Mutational Analysis of an Antibody Fv Designed Against a YheE Family Protein

The target is a YheE family protein from Bacillales, possibly a single domain of it, with the sequence: MMTHFTYQPFLSKQTRRREYRISFFYKGQLYNGIYHYDGQIDWDERPDEADIKKLTTQVHEFMLFHVYDA

The starting Fv, numbered sequentially along each chain, is: VH: QVQLQQSGAELVKPGASVKLSCKASGYDFDLSNMHWVKQRPGQGLEWIGEINPEDGDTNYNQIFEGKATLTVDKSSTTAYLQLSSLTSEDSAVYYCARSFGKIKYLHYWGQGTSVTVSS VL: DIVMTQSPSSLTVTAGEKVTMTCKSSQSLLDKNNLDNKLTWYQQIPGQPPKLLIYWADERFSGVPDRFTGSGSGTDFTLTISSVQAEDLAVYYCQNSYTSPITFGVGTKLELK

Predicted starting complex, target first:
Amino acid sequence: MMTHFTYQPFLSKQTRRREYRISFFYKGQLYNGIYHYDGQIDWDERPDEADIKKLTTQVHEFMLFHVYDA
Amino acid sequence: QVQLQQSGAELVKPGASVKLSCKASGYDFDLSNMHWVKQRPGQGLEWIGEINPEDGDTNYNQIFEGKATLTVDKSSTTAYLQLSSLTSEDSAVYYCARSFGKIKYLHYWGQGTSVTVSS
Amino acid sequence: DIVMTQSPSSLTVTAGEKVTMTCKSSQSLLDKNNLDNKLTWYQQIPGQPPKLLIYWADERFSGVPDRFTGSGSGTDFTLTISSVQAEDLAVYYCQNSYTSPITFGVGTKLELK
Repeated sequence: MMTHFTYQPFLSKQTRRREYRISFFYKGQLYNGIYHYDGQIDWDERPDEADIKKLTTQVHEFMLFHVYDA
Repeated sequence: QVQLQQSGAELVKPGASVKLSCKASGYDFDLSNMHWVKQRPGQGLEWIGEINPEDGDTNYNQIFEGKATLTVDKSSTTAYLQLSSLTSEDSAVYYCARSFGKIKYLHYWGQGTSVTVSS
Repeated sequence: DIVMTQSPSSLTVTAGEKVTMTCKSSQSLLDKNNLDNKLTWYQQIPGQPPKLLIYWADERFSGVPDRFTGSGSGTDFTLTISSVQAEDLAVYYCQNSYTSPITFGVGTKLELK
């Protein structure tokens, strides 16, 4: 479960779209990255492959229901 | 609450054009692409294309190039589908549907607009 | 274009039965960056617009009952309804949600006996 999820909007120079710098804790580890408007995440440090699908899904659902549809 | 409210049924003659509308509410219109999907009676689904409401950028299914034109009006949060040179093949229900950003699954759909092309 | 092939075209079942339907894509839908499959399932009840059921092959969308399960990887995908109810009578579509153009299967129609 992600805790302390934060997101900060910025205007991406590459896409000219609002994208988000994200940060959160999972199992005691801090994760940072950019959530793109196409749903891809550019991680500062890529999670273990055992976790990456789960983390990507949880971040996506947070963004969908709490940022875009809120 | 998110809503996509589509314009009413159209009965039109071959060769004419029609412009369908999709009024969006309950979310930031600029954050999500609007898609249009065609469904002929008793048939499956065909993706027409999508439009980025912020800048009007479009991406069309090749089979609808020259047939369909997608536009938006940001001040009224309304997306439009214009169909030109109508034939009986254009008789269908047309849905607007919203994706999250440029993601390609469609989590909200309008109620559909029936277009009937008759001579 | 990615061709989506659904099978069977129709199913007739008794309420409470388990139902399985398949979807095959002409190209892999695996996104190697996220390790997820960009395959989407929709339910369309007659007279209604399509409704999202499953995204990314196996993720139930909010409010979708537990009896709906998506599975599969690469090019081969399955939608399972563990105990069919009367309200599940619909056409089910799979969709390539990986690349443009968005493409749909022709649907599997579910009917009760």

All structures and mutational effects described here are computed, and none has been measured by experiment.

Against the starting design, heavy-chain G101A is predicted to leave binding about the same. In CDR-H3, the glycine only grazes target Y37, whereas the alanine rests against both Y37 and Y68. Heavy-chain I103 gains contact with target H60 but leaves D38, and light-chain D36 parts from target K53. There is evidently room for a methyl group, but the gains and losses appear to cancel, and the starting design remains the current lead.

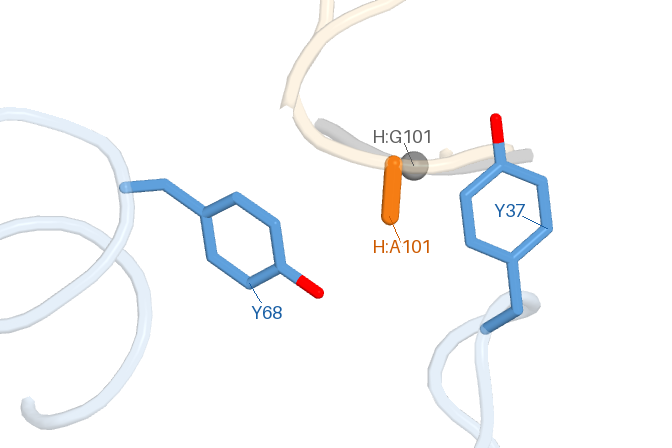
Heavy-chain G101A with target Y37 and Y68, showing the old side chain in gray, the new one in orange and target residues in blue. Here and below, any dashes link polar atoms that lie close in one sampled model; a bond that most other predictions lack is treated as absent in the text.

Following light-chain D36L, the target is expected to be bound better than by the current lead. The CDR-L1 aspartate lies against target K53 without forming a salt bridge, while the leucine meets T56 on the same helix. Light-chain N34 gains hydrogen bonds to target T56 and the I41 backbone, and light-chain W56 reaches target T57, although some contacts with R17, R46 and L64 lapse. A nonpolar side chain plausibly suits the threonine's methyl group and avoids the cost of shielding an unpaired charge from water. This variant becomes the current lead.

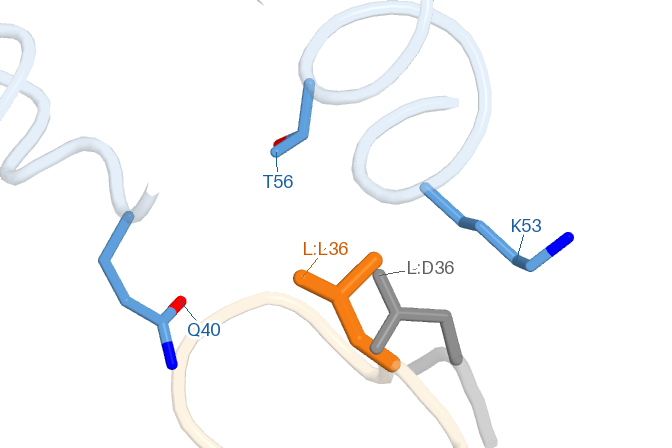
Light-chain D36L with target Q40, K53 and T56.

When introduced into this lead, light-chain D58E impairs predicted binding. Either acid at this CDR-L2 position forms a salt bridge with target K53, but in the variant the neighbouring light-chain E59 loses its own bridge to that lysine. The extra methylene may disturb a geometry that lets the acids share K53, so conserving charge is not enough. The aspartate is retained.

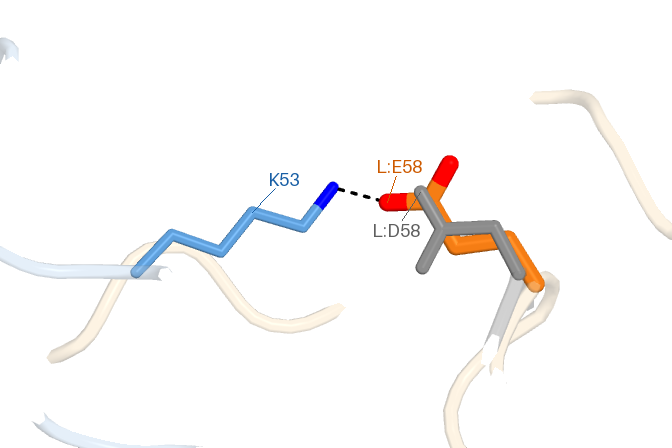
Light-chain D58E with target K53.

For the light-chain N33T variant, binding probably persists unchanged. This CDR-L1 residue hydrogen-bonds to target R46 through its backbone, and threonine preserves that bond while adding contact with target Q40. Farther away, heavy-chain D55 loses a salt bridge to target R17. A main-chain interaction should be fairly indifferent to the side chain, which may explain the tolerance. The mutation is not carried forward.

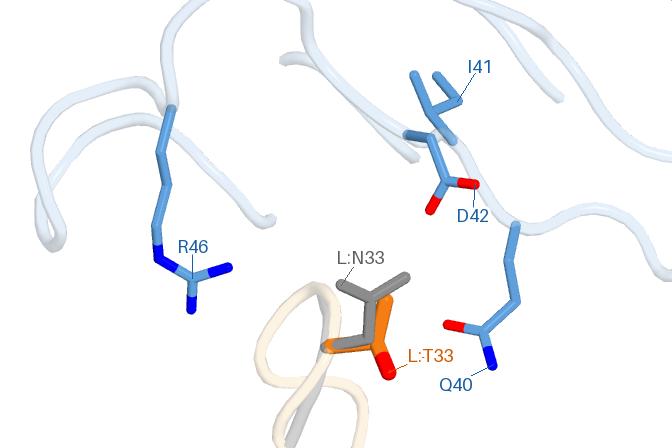
Light-chain N33T with target Q40, I41, D42 and R46.

Given light-chain N33P/L36N, predicted binding drops. The proline keeps the backbone bond to target R46, but the asparagine at position 36 scarcely reaches target T56. Light-chain K32 loses its backbone bond to R46 and light-chain N34 its bond to the target I41 backbone, while CDR-L2 gains contacts with T56 and T57. Either the proline's rigidity or the leucine's removal could unsettle CDR-L1, and the paired change cannot distinguish them. Neither is kept.

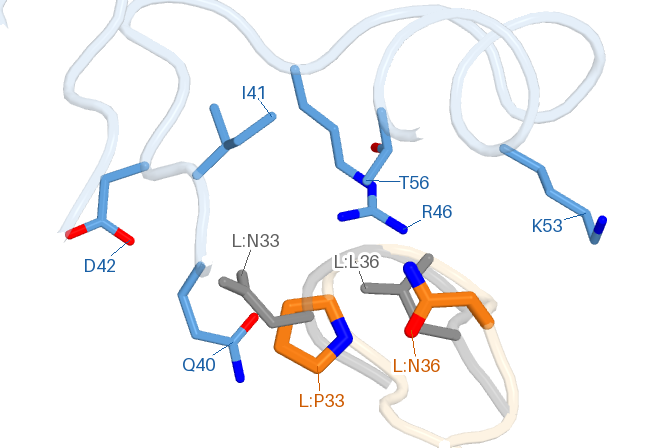
Light-chain N33P/L36N with target Q40, I41, D42, R46, K53 and T56.

Judged against the current lead, the light-chain N33I variant's modelled hold on the target is neither firmer nor looser. The backbone bond to target R46 survives again, and the other contacts are undisturbed. Since both threonine and isoleucine can replace asparagine, this position seems to contribute mainly through its main chain. The lead is unchanged.

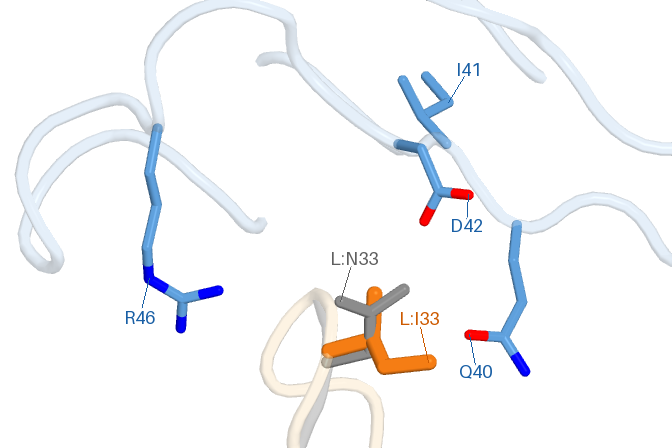
Light-chain N33I with target Q40, I41, D42 and R46.

Light-chain N34V is predicted to make a poorer binder than the current lead. The asparagine links a target strand to a helix by hydrogen-bonding to the I41 backbone and to T56. Valine still touches T56 but makes neither bond. Nearby, light-chain D31 and K32 lose their bonds to target Q40 and R46, and light-chain L36 shifts from T56 to K53. The amide probably helps to seat CDR-L1 in a way that a nonpolar group of similar size cannot, and N34 stays.

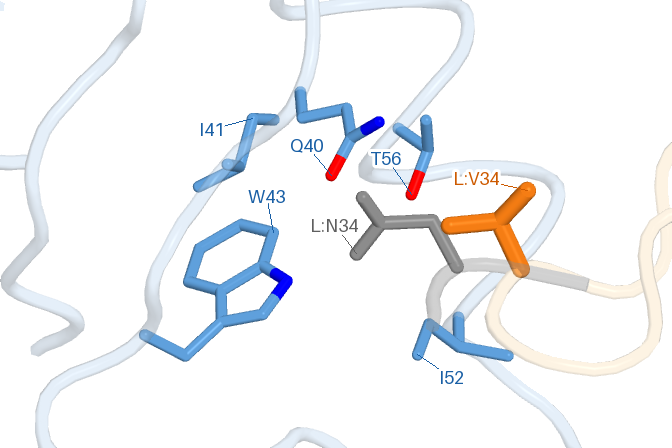
Light-chain N34V with target Q40, I41, W43, I52 and T56.

Following light-chain L36G/W56F, the target is expected to be bound far worse than by the current lead. Glycine gives up the leucine's contact with target T56. In CDR-L2, the tryptophan spans target T57 and H60, whereas phenylalanine reaches only H60. Hydrogen bonds from CDR-L1 to target Q40, R46 and T56 also disappear. Both mutations strip nonpolar surface from the same helix face, a likely cause of the loss, though their separate shares are unknown. Both are discarded.

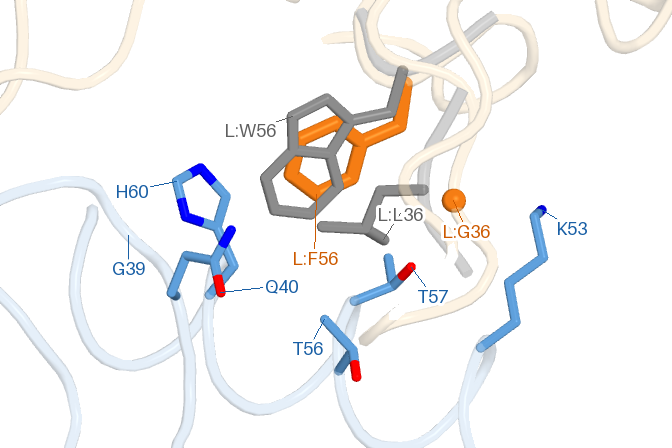
Light-chain L36G/W56F with target G39, Q40, K53, T56, T57 and H60.

Introducing heavy-chain Y105I impairs binding in the model. The CDR-H3 tyrosine hydrogen-bonds to target H60, while the shorter isoleucine, which has no hydroxyl, makes no lasting contact with the target. Heavy-chain H107 regains contact with target L64, but light-chain E59 loses its salt bridge to K53. The histidine appears to need a partner with both reach and a polar tip, and the tyrosine is retained.

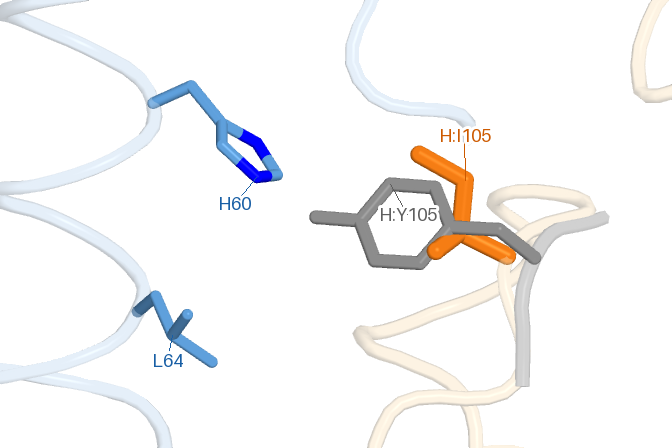
Heavy-chain Y105I with target H60 and L64.

For the light-chain L35F variant, binding probably stays as it is. Leucine and phenylalanine both lie against target E49 and I52, so this CDR-L1 site accepts a larger hydrophobic group. Light-chain N34 loses its hydrogen bonds and light-chain K32 its bond to target R46, while new contacts form with target R18, R46 and L64. These may compensate, which suggests that even the N34 bonds can be traded for others. The lead keeps its leucine.

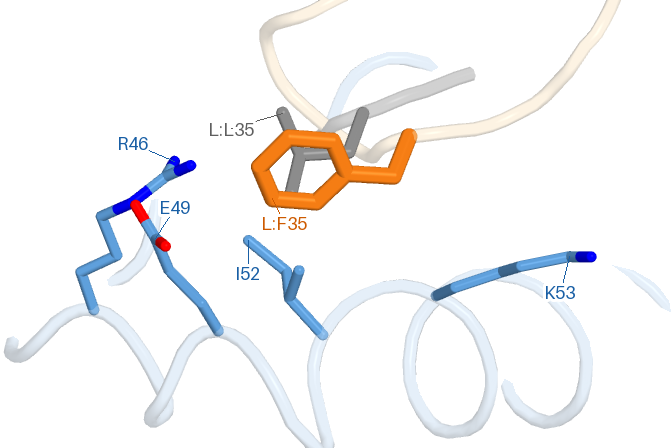
Light-chain L35F with target R46, E49, I52 and K53.

With light-chain W56L, predicted binding falls sharply. Leucine only skims target T57 and H60, which the indole covers. The losses extend to the bond between light-chain N34 and target T56, the salt bridge between light-chain E59 and target K53, and the bond between heavy-chain N33 and target Y37. This single mutation indicates that hydrophobicity alone is insufficient, and that the broad, flat ring probably supports the surrounding interface. The tryptophan stays.

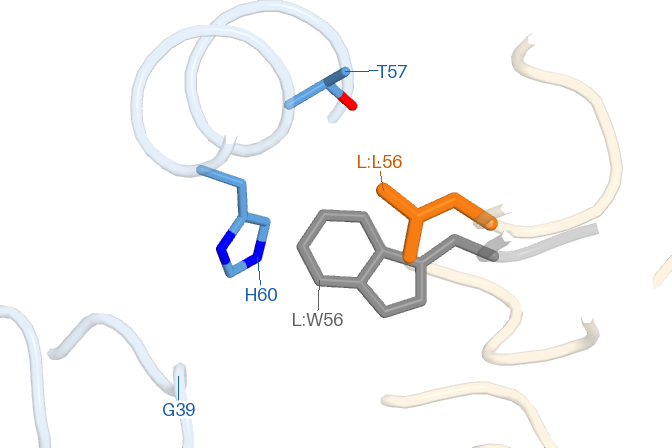
Light-chain W56L with target G39, T57 and H60.

Relative to the current lead, the heavy-chain Y27W variant's computed hold on the target is about equally firm. The CDR-H1 tyrosine makes only glancing contact with target Y68, and the tryptophan makes none that persists. The position seems too peripheral for a larger ring to matter, and the mutation is not adopted.

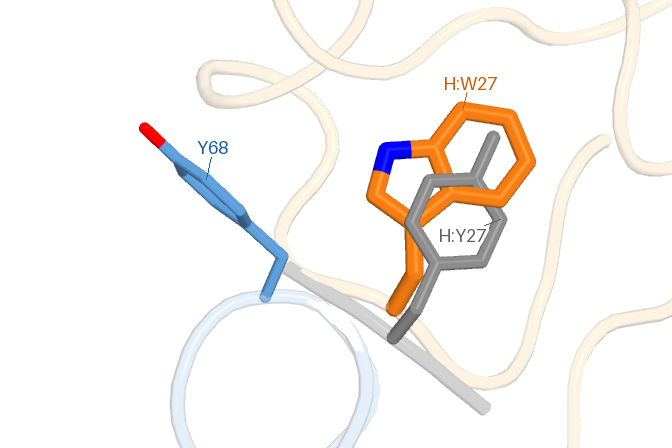
Heavy-chain Y27W with target Y68.

Against the current lead, light-chain W56N/E59L is predicted to give a far poorer binder. The asparagine loses hold of target T57 and H60. Leucine at position 59 keeps contact with T57 and removes a like charge near target E61, but forfeits the salt bridge to K53, which light-chain L36 now touches. Given the W56L result, losing the indole could account for much of the effect, although E59L is not tested alone. Neither mutation is kept.

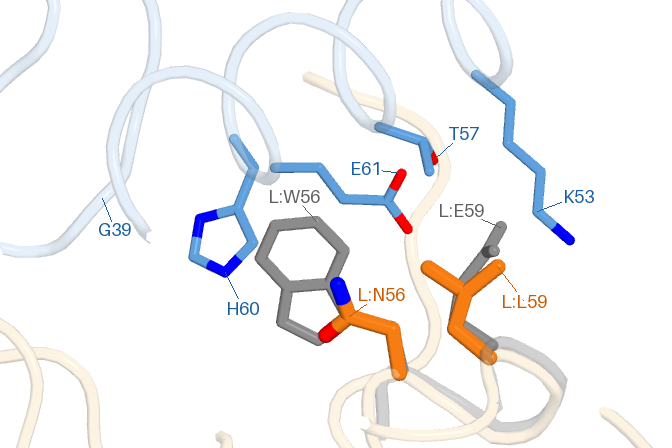
Light-chain W56N/E59L with target G39, K53, T57, H60 and E61.

Following heavy-chain F100A, the target is expected to be bound better than by the current lead. The CDR-H3 phenylalanine lies against target L64 and Y68, and alanine retains only the Y68 contact, while heavy-chain Y108 comes to rest against target D69. These contacts do not readily explain the gain. One possibility is that the ring crowds the helix and a small side chain lets the loop settle. This variant becomes the current lead.

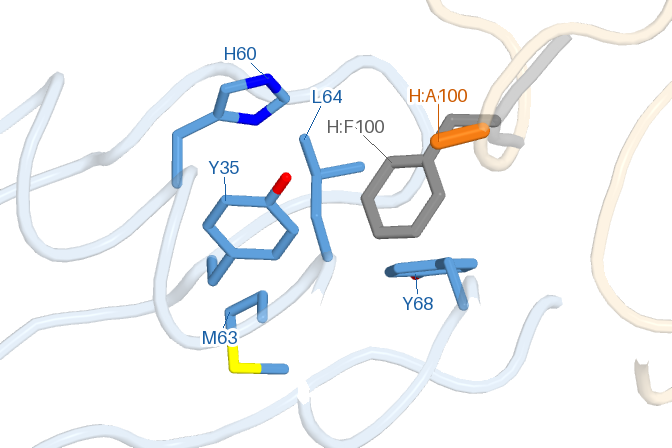
Heavy-chain F100A with target Y35, H60, M63, L64 and Y68.

When introduced into this lead, heavy-chain K102D/I103V improves predicted binding. Like the lysine, the aspartate makes a main-chain hydrogen bond with target Y37 and lies against Y37 and D38. Valine keeps the isoleucine's contact with D38 but not with G39, and heavy-chain Y108 leaves target D69. The contacts leave the improvement unexplained, especially as an acid now sits beside D38. Shorter side chains may fit this target loop better, but neither mutation can be credited alone. Both are carried forward.

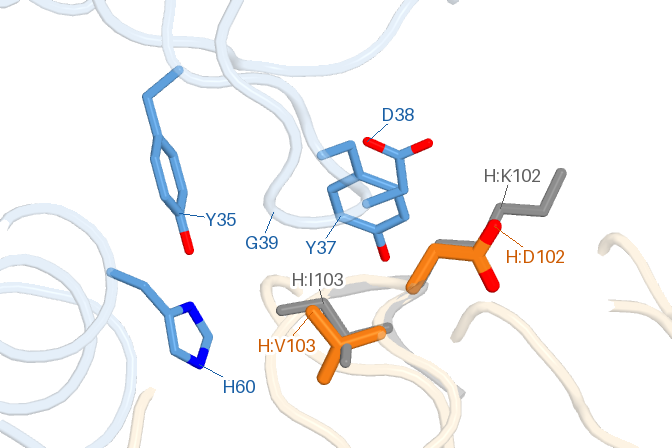
Heavy-chain K102D/I103V with target Y35, Y37, D38, G39 and H60.

The best design overall combines light-chain D36L with heavy-chain F100A/K102D/I103V. It is predicted to bind far better than the starting Fv, with a confidently modelled interface, and its sequence is: VH: QVQLQQSGAELVKPGASVKLSCKASGYDFDLSNMHWVKQRPGQGLEWIGEINPEDGDTNYNQIFEGKATLTVDKSSTTAYLQLSSLTSEDSAVYYCARSAGDVKYLHYWGQGTSVTVSS VL: DIVMTQSPSSLTVTAGEKVTMTCKSSQSLLDKNNLLNKLTWYQQIPGQPPKLLIYWADERFSGVPDRFTGSGSGTDFTLTISSVQAEDLAVYYCQNSYTSPITFGVGTKLELK

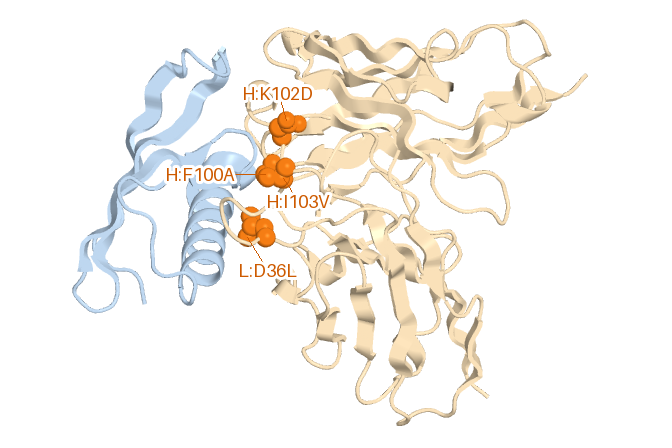
The final complex, with the target in pale blue, the binder in pale orange and side chains that differ from the start as orange spheres.

Taken together, the predictions favor a binder that covers the target helix around K53, T56, T57 and H60. On the light chain, this means tryptophan at 56 across T57 and H60, leucine at 36 against T56, asparagine at 34 linking T56 to the I41 backbone, and D58 with E59 sharing K53. On the heavy chain, they favor a tyrosine at 105 that bonds to H60, a small residue at 100 beside Y68, and the D102/V103 pair along Y37 and D38. The final model also pairs heavy-chain D55 and D57 with target R17, and heavy-chain R98 with target D69, although no variant tests these positions.

Light-chain 33 and 35 and heavy-chain 27 and 101 accept the single mutations tried without predicted benefit. The predictions disfavor shrinking light-chain W56, lengthening light-chain D58, and replacing light-chain N34 or heavy-chain Y105 with aliphatic residues that cannot form their hydrogen bonds.